The target was DNA-directed RNA polymerase subunit Rpo11 from the DPANN group.

Target sequence: MEANILKTGDKNELKVEFSEKDEGFLNLIKTALWAQSETEMAGFKMDHPTAGKPIFTLKVKPGKDAKKVWNSALDSVSEQLDSFGKDVKKLK

Starting nanobody, numbered sequentially along the chain: QVQLVESGGGLVQAGDSLRLSCAASGRTSGIIEMAWFRQAPGKEREFVAAINVILELTYYADSVRGRFTISKDNAKNTVNLRMNSLKSEDTAIYYCAAGRRSEFLFGYYDDEWDYWGQGTQVTVSS

A model of the two together, with the target as the first chain:
């Protein structure tokens, strides 16, 4: 899935357009972002229910870098999914 | 220790396509992101594309979006950059980078990456 980082006027804000509508995945990212104290706003919406791409908006505290908070959330989600894969291999 | 070796660079004409490869060897478990950066003469190194190999998420710089494609090949432990519609401004040394889970992941910050290749030259003549 491709993520397109949209330009914003401030380093404490990040908008990401995703190529696919995967609400389960996007909710994992949202949860990981809200687990961080820097997060002031995190959520996604569709411009059009059937034709639009989801746009995820992250806003963090002034003076903080939204890209770093985003990367930390991706690391958290990646660790969760990697840990699940290891447990499945143990069952086999 | 992880070693990254780029290949596939060369001299091509504007409009041509080229495929770069980055082979990772050594202790590659725990790497979750890989990226391509480039540096033209007299300019700072800039981000080109990245892939989170766990989530299979891809990111591109605006200057290459729609022309370049980053992908992984799990069977070969490689990350590829397919470059279509090349322009003279794409002329640069292309570097592969990799990052581990416990550190900052992909992105615009070239000082956040743990391992770097030595680079491969791409030259696009008009």
């Amino acid at each position: 899935m491709e993520a397109n980082i949209l330009k914003t006027g401030d380093k404490n804000e990040l908008k990401v357009e995703f190529s696919e509508k995967d609400e389960g995945f996007l909710n994992l990212i949202k949860t990981a972002l809200w687990a961080q104290s820097e997060t002031e706003m995190a959520g996604f919406k569709m411009d059009h229910p059937t034709a639009g791409k989801p746009i995820f908006t992250l806003k963090v505290k002034p003076g903080k870098d939204a890209k770093k908070v985003w990367n930390s959330a991706l690391d958290s989600v990646s660790e969760q999914l990697d840990s699940f894969g290891k447990d499945v291999k143990k069952l086999k | 220790q992880v070693q990254l070796v780029e290949s596939g660079g060369g001299l091509v004409q504007a409009g041509d396509s080229l495929r770069l490869s980055c082979a990772a060897s050594g202790r590659t478990s725990g790497i979750i992101e890989m990226a391509w950066f480039r540096q033209a003469p007299g300019k700072e190194r800039e981000f080109v594309a990245a892939i989170n190999v766990i989530l299979e998420l891809t990111y591109y710089a605006d200057s290459v979006r729609g022309r370049f494609t980053i992908s992984k090949d799990n069977a070969k432990n490689t990350v590829n950059l397919r470059m279509n519609s090349l322009k003279s401004e794409d002329t640069a040394i292309y570097y592969c980078a990799a990052g581990r889970r416990s550190e900052f992941l992909f992105g615009y910050y070239d000082d956040e990456w743990d391992y770097w290749g030595q680079g491969t030259q791409v030259t696009v003549s008009s």

All structures and binding outcomes described here came from prediction, and none was measured.

When L55A was put into the binder, predicted affinity for the target fell sharply. In the starting design, this CDR2 leucine lay against the ring of target F25, whereas the mutant could not be placed reliably on the target. Alanine was probably too short to cover that hydrophobic surface. The leucine was kept.

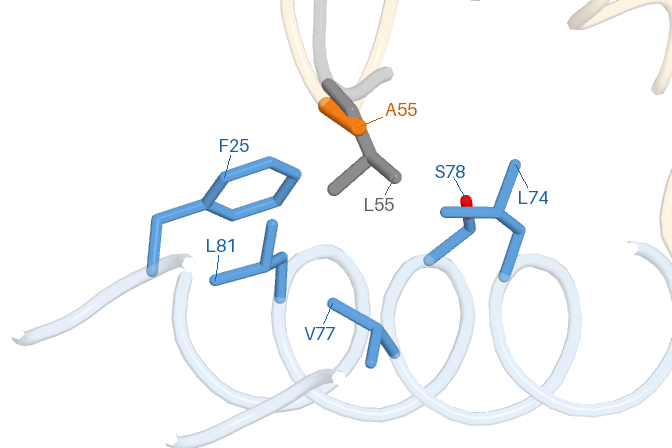
L55A beside target F25, L74, V77, S78 and L81, with the old side chain gray, the new one orange and target residues blue. Each close-up shows one of several predicted models, with close polar atoms joined by dashes; the description keeps to bonds found in a majority of the models.

With T58Y present, the binder's modelled hold loosened greatly. T58 in CDR2 had formed backbone-to-backbone hydrogen bonds with target M1 and A3, and the mutant had no dependable binding geometry. Tyrosine has the same backbone groups, so its bulk may have disturbed the close approach that strand pairing requires. The starting design stayed in place.

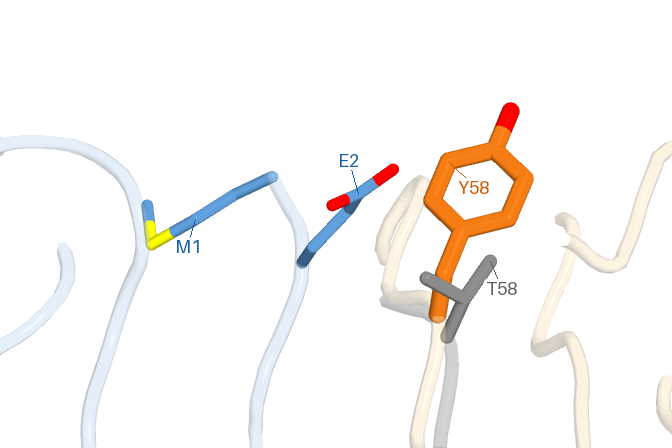
T58Y beside target M1 and E2.

The effect of E103L was an improvement in predicted binding. The CDR3 glutamate had no lasting contact, and leucine only grazed target N71. However, binder F104 gained contact with target V16 and a backbone hydrogen bond to N71, while binder Y59 lost its packing against target A3. Removing the charge may have helped the loop settle. This mutant became the best design so far.

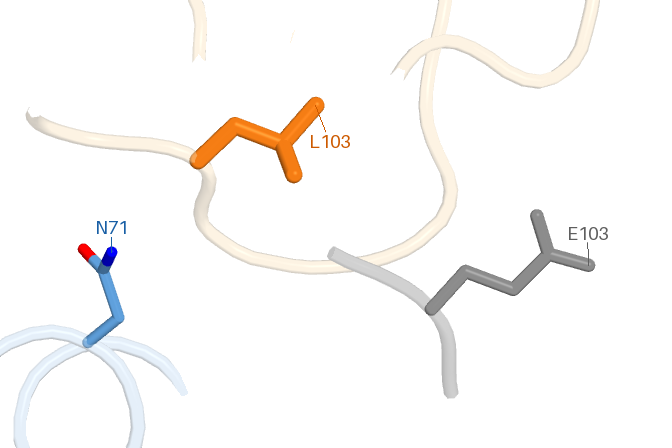
E103L near target N71, with the old binder overlaid on the new pose.

When I54V was added to that design, predicted affinity held about level. The CDR2 isoleucine touched target S78 and D82, while the shorter valine reached only S78, and binder F104 lost contact with target V16. Those losses apparently cost little, but the replacement was not carried forward.

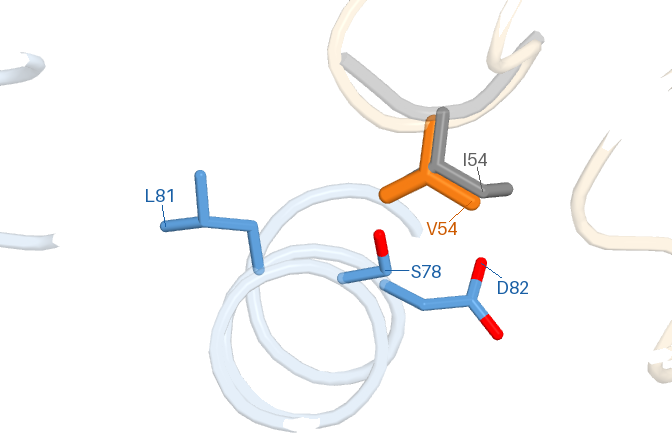
I54V beside target S78, L81 and D82.

With I54V+L57F+F104E in place, the computed grip weakened drastically, and no reliable complex emerged. Previously, binder I54 had met target S78 and D82, binder L57 had rested on target A3, F18 and L74, and binder F104 on target A3, I5, V16 and W70. Putting a charge among those nonpolar groups was plausibly costly, though the combined replacements prevented assigning blame.

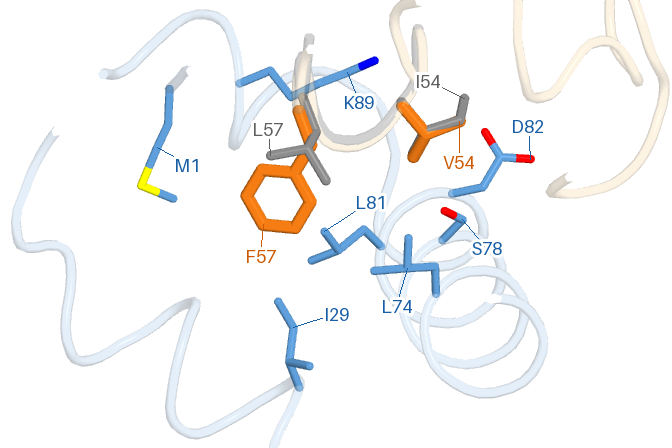
L57F and I54V among target M1, I29, L74, S78, L81, D82 and K89.

S102R greatly reduced predicted engagement relative to the best design so far. This CDR3 serine sat against target N71 and L74 and hydrogen-bonded to D75 through both backbone and side chain. Arginine kept only the backbone bond. Binder F104 also lost target I5 and V16, and binder L55 lost target V77, although binder L105 and F106 found new packing. A long side chain seemed to disrupt the fit, so serine stayed.

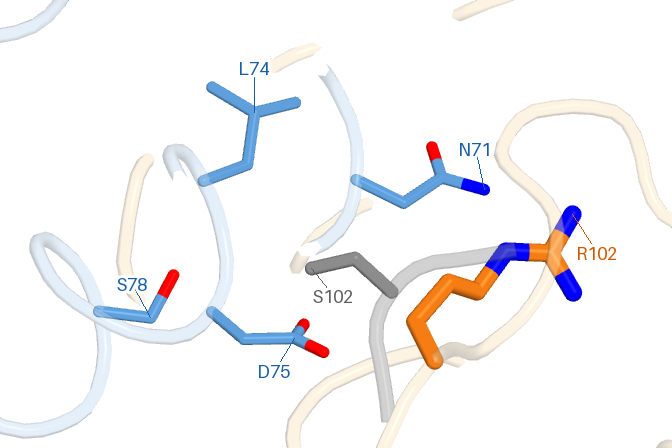
S102R beside target N71, L74, D75 and S78.

When L55T+Y59K+L105S went into the binder, expected affinity dropped steeply. Binder L55 had covered target F25, V77 and S78, binder Y59 had brushed target A3, and binder L105 had leaned on target I5 and K67. The mutant gave no trustworthy arrangement and was discarded. Lost hydrophobic surface was a likely cause, but no single replacement was isolated.

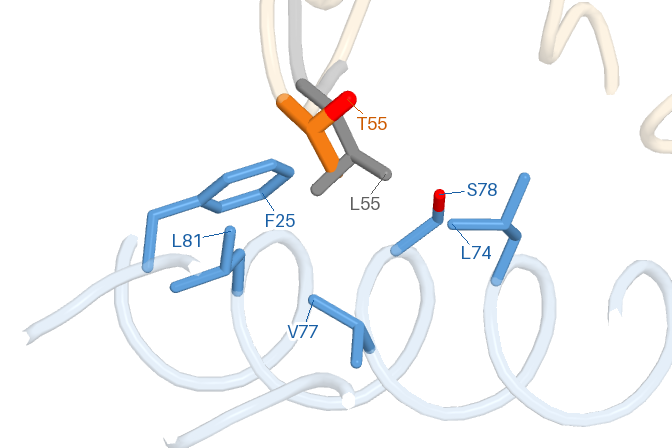
L55T beside target F25, L74, V77, S78 and L81.

With S102K present, the modelled hold became much looser. Lysine lay against target D75 without serine's hydrogen bonds, and the binder shifted. Its F104 left target I5, V16 and W70, while its Y59 regained target A3. A positive charge near aspartate apparently could not substitute for serine's compact fit, and lysine was dropped.

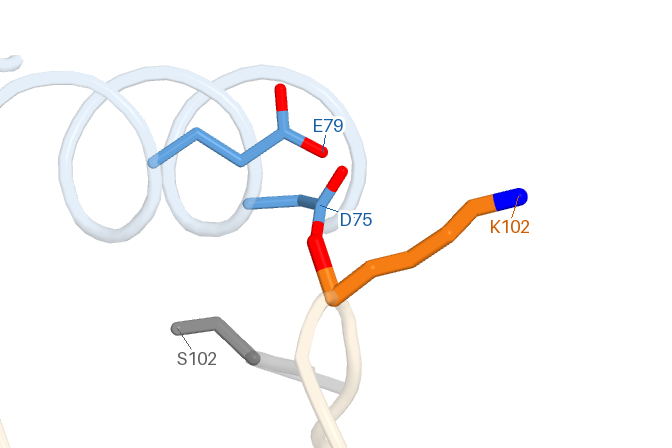
S102K near target D75 and E79, with the old binder overlaid on the new pose.

The effect of S102P was a large reduction in predicted binding. Proline touched target L74 and D75 but lost the N71 contact and the hydrogen bonds to D75. It has neither a hydroxyl nor a backbone NH to donate, which suggested that compactness alone was insufficient here. Serine was retained.

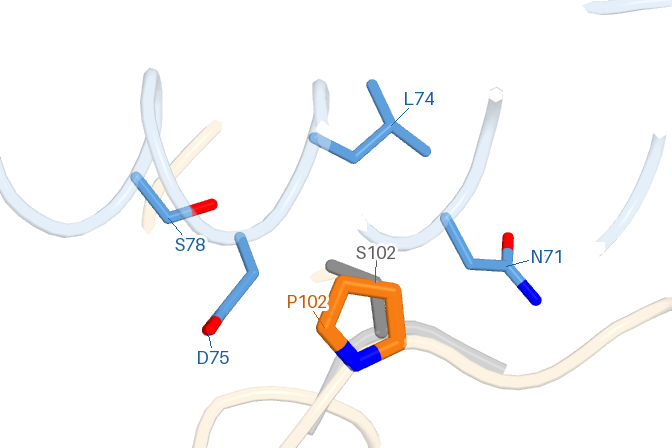
S102P beside target N71, L74, D75 and S78.

When F104E was introduced alone, predicted affinity fell. Glutamate preserved the backbone hydrogen bond to target N71 but gave up the ring's packing against A3, I5, V16 and W70. Binder Y59 picked up target A3 and I5, apparently without making up the loss. This nonpolar patch seemed to favor phenylalanine, which was kept.

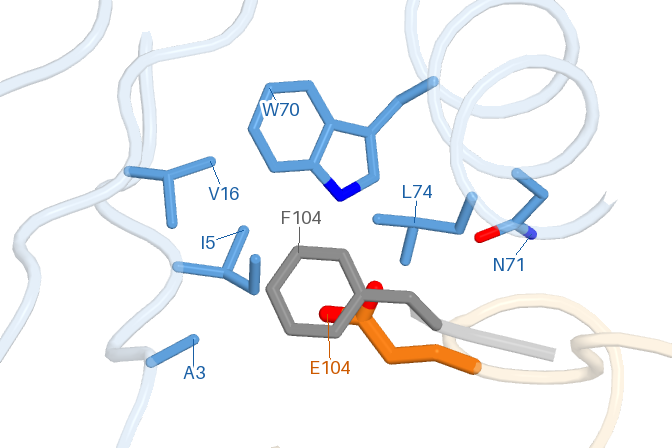
F104E among target A3, I5, V16, W70, N71 and L74.

With L103Q in place, the computed hold stayed about the same. Glutamine, like leucine, only skimmed target N71. Since a polar, uncharged residue served as well, the earlier gain here probably owed more to losing glutamate than to adding hydrophobicity. Leucine remained in the design.

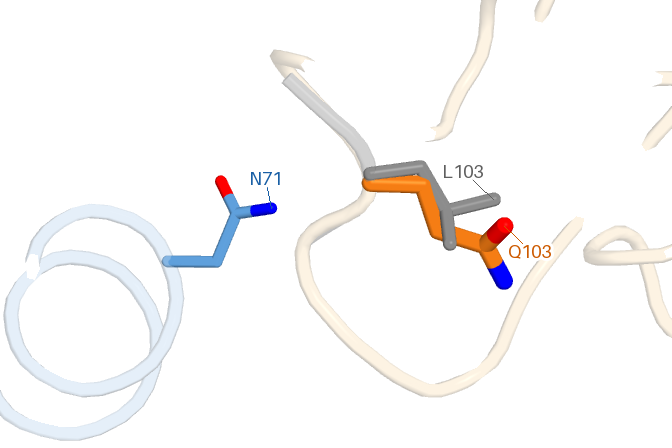
L103Q beside target N71.

I32W reduced predicted engagement and was set aside. The CDR1 isoleucine had touched target S78, while tryptophan spread across D75, S78 and E79 and hydrogen-bonded to D82. Meanwhile, binder S102 lost target N71 and binder F104 lost target V16. The large ring may have made its contacts at the expense of CDR3's fit.

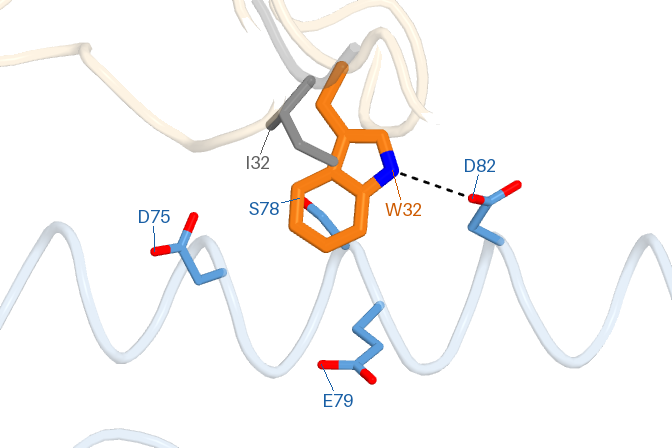
I32W beside target D75, S78, E79 and D82.

When L105G was put into CDR3, predicted affinity rose. Leucine had rested on target I5 and K67, and glycine made no persistent contact. Its neighbors adjusted: F104 gained target L74, and F106 gained target I5 while losing K68. Less bulk or a more flexible backbone may have let those rings seat better. This mutant, which also carried E103L, became the best design so far.

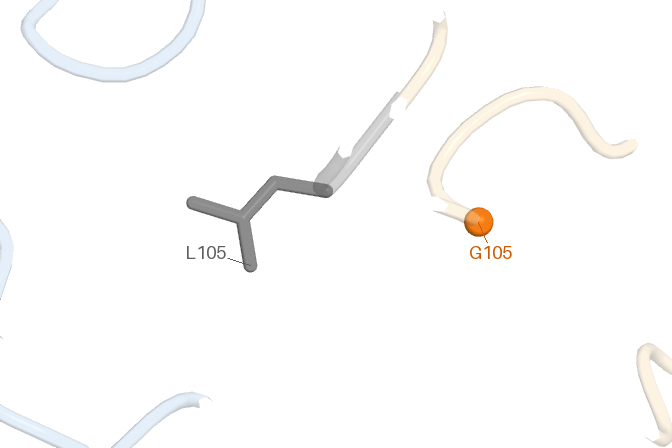
L105G with the old binder overlaid on the new pose and no target residue near enough to draw.

With I32R added, the modelled grip was essentially unchanged. Arginine kept isoleucine's contact with target S78 and formed salt bridges to D75 and E79, while binder L55 gained target L74. Surface salt bridges often repay little more than the cost of shedding water and ordering a flexible side chain, which may have applied here. Isoleucine was retained.

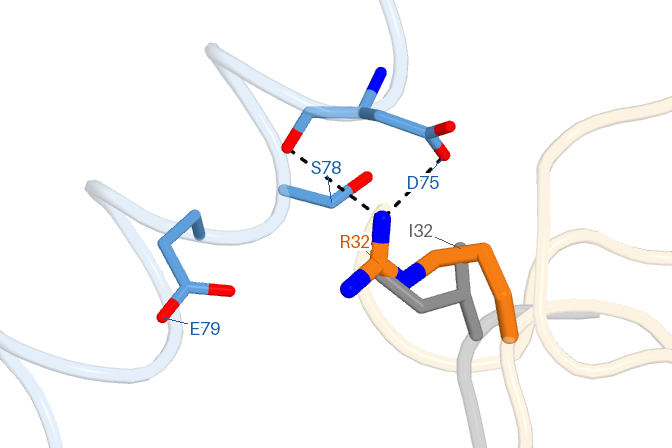
I32R beside target D75, S78 and E79.

The effect of L55H was a steep decline in predicted binding. Histidine kept leucine's contacts with target F25 and L81 but lost V77 and S78, and binder E56 lost its backbone hydrogen bond to target M1. As with alanine, the result suggested that this site needed leucine's combination of size and nonpolar character. The replacement was not kept.

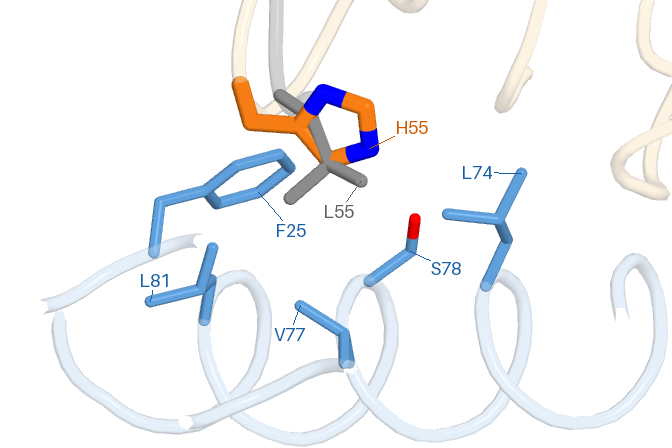
L55H beside target F25, L74, V77, S78 and L81.

When L57M+F106Y+Y108E entered the binder, expected affinity increased. In CDR2, methionine retained target A3, F18 and L74 but lost M1 and F25. In CDR3, Y106 kept target K67, exchanged I5 for K68 and hydrogen-bonded to D65, plausibly through its new hydroxyl. Binder position 108 had no stable contact before or after, and binder F104 lost target L74. No replacement could be credited individually, and all were carried forward in the best design so far.

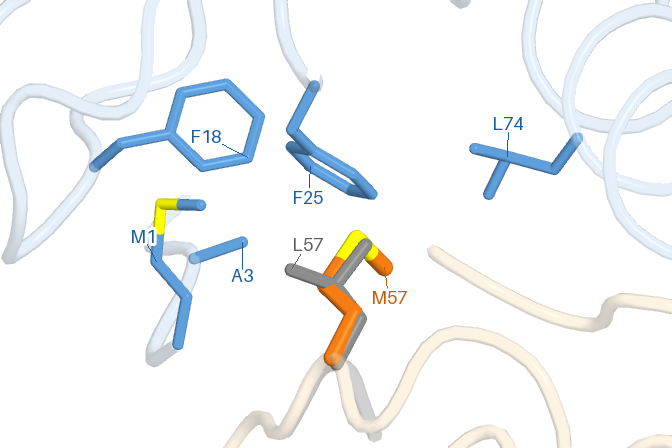
L57M among target M1, A3, F18, F25 and L74.

With S29T present, the computed hold remained comparable. The CDR1 serine had no regular target partner, and threonine only brushed target K86. An extra methyl group at the rim of the interface seemed to matter little, and it was not adopted.

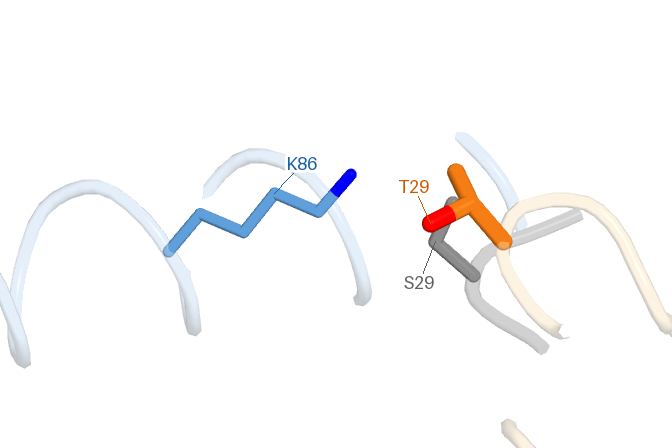
S29T beside target K86.

L103Y+F104S+G105S lowered predicted engagement and was not retained. Binder position 103 still grazed target N71, and position 105 lost its faint contact with target I5 and K67. S104 merely skimmed target N71, without phenylalanine's packing or backbone bond. Binder Y106 lost target D65 and K68, although binder I32, M57 and Y59 gained packing. Losing the ring at 104 was a plausible cause, consistent with F104E, but the other replacements could have contributed.

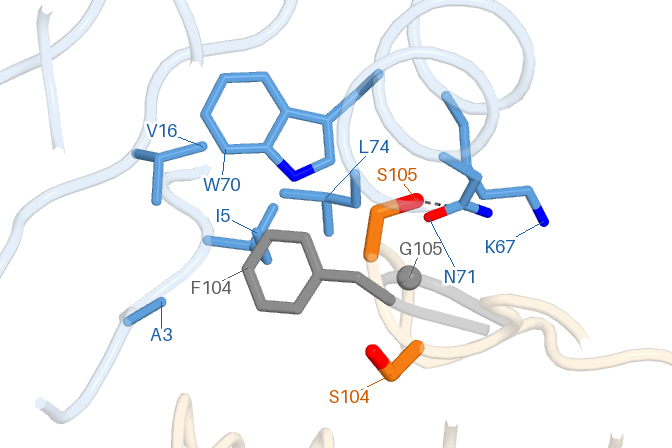
F104S and G105S among target A3, I5, V16, K67, W70, N71 and L74.

When L103N was introduced, predicted affinity held roughly steady. Asparagine made the same glancing contact with target N71 as leucine, again suggesting that this position accepted several uncharged side chains. Leucine stayed.

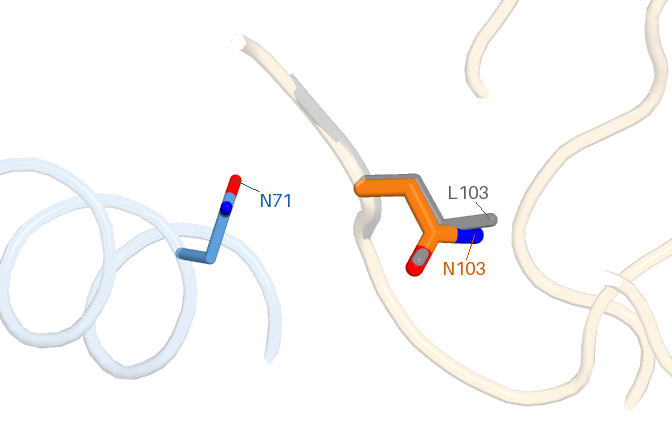
L103N beside target N71.

The best design overall carried L57M+E103L+L105G+F106Y+Y108E. It was predicted to bind far better than the starting nanobody, and its interface was modelled with confidence.

Final sequence: QVQLVESGGGLVQAGDSLRLSCAASGRTSGIIEMAWFRQAPGKEREFVAAINVILEMTYYADSVRGRFTISKDNAKNTVNLRMNSLKSEDTAIYYCAAGRRSLFGYGEYDDEWDYWGQGTQVTVSS

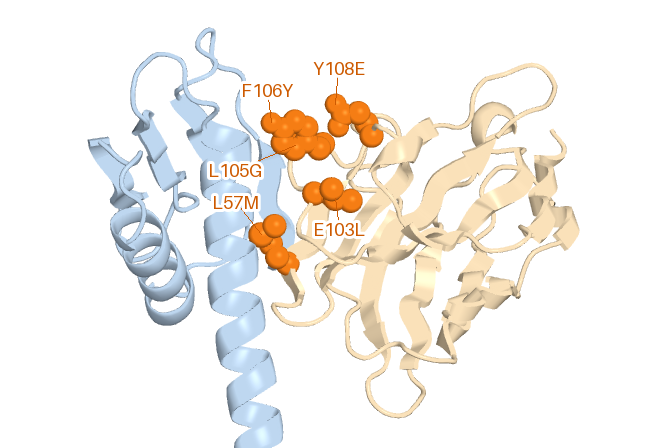
The whole final complex, with the target pale blue, the binder pale orange and side chains that differ from the start as orange spheres.

Taken together, the predictions favored a binder that paired with the target's first strand and covered the nonpolar surface between its strands and helices. In CDR2, the backbones of E56 and T58 supplied the pairing, and bulky tyrosine at 58 was poorly tolerated. Position 55 favored leucine over alanine or histidine against target F25, L74 and V77, while 57 accommodated leucine or methionine against target A3, F18 and L74. Around this core, binder N52 and I54 met target S78, and framework Y60 and R65 met target E2, though of these only I54 was varied.

In CDR3, the predictions favored a small hydrogen-bonding serine at 102 facing target D75, an uncharged residue at 103, phenylalanine at 104 over target A3, I5, V16 and W70, and glycine at 105. Tyrosine at 106 reached target D65, with support only from a combined mutant. The choices to avoid were long basic residues or proline at 102, a charged and probably a small polar residue at 104, and tryptophan at CDR1 position 32. Extra contacts from CDR1 brought no predicted gain, whereas replacements that appeared to improve the seating of F104 did.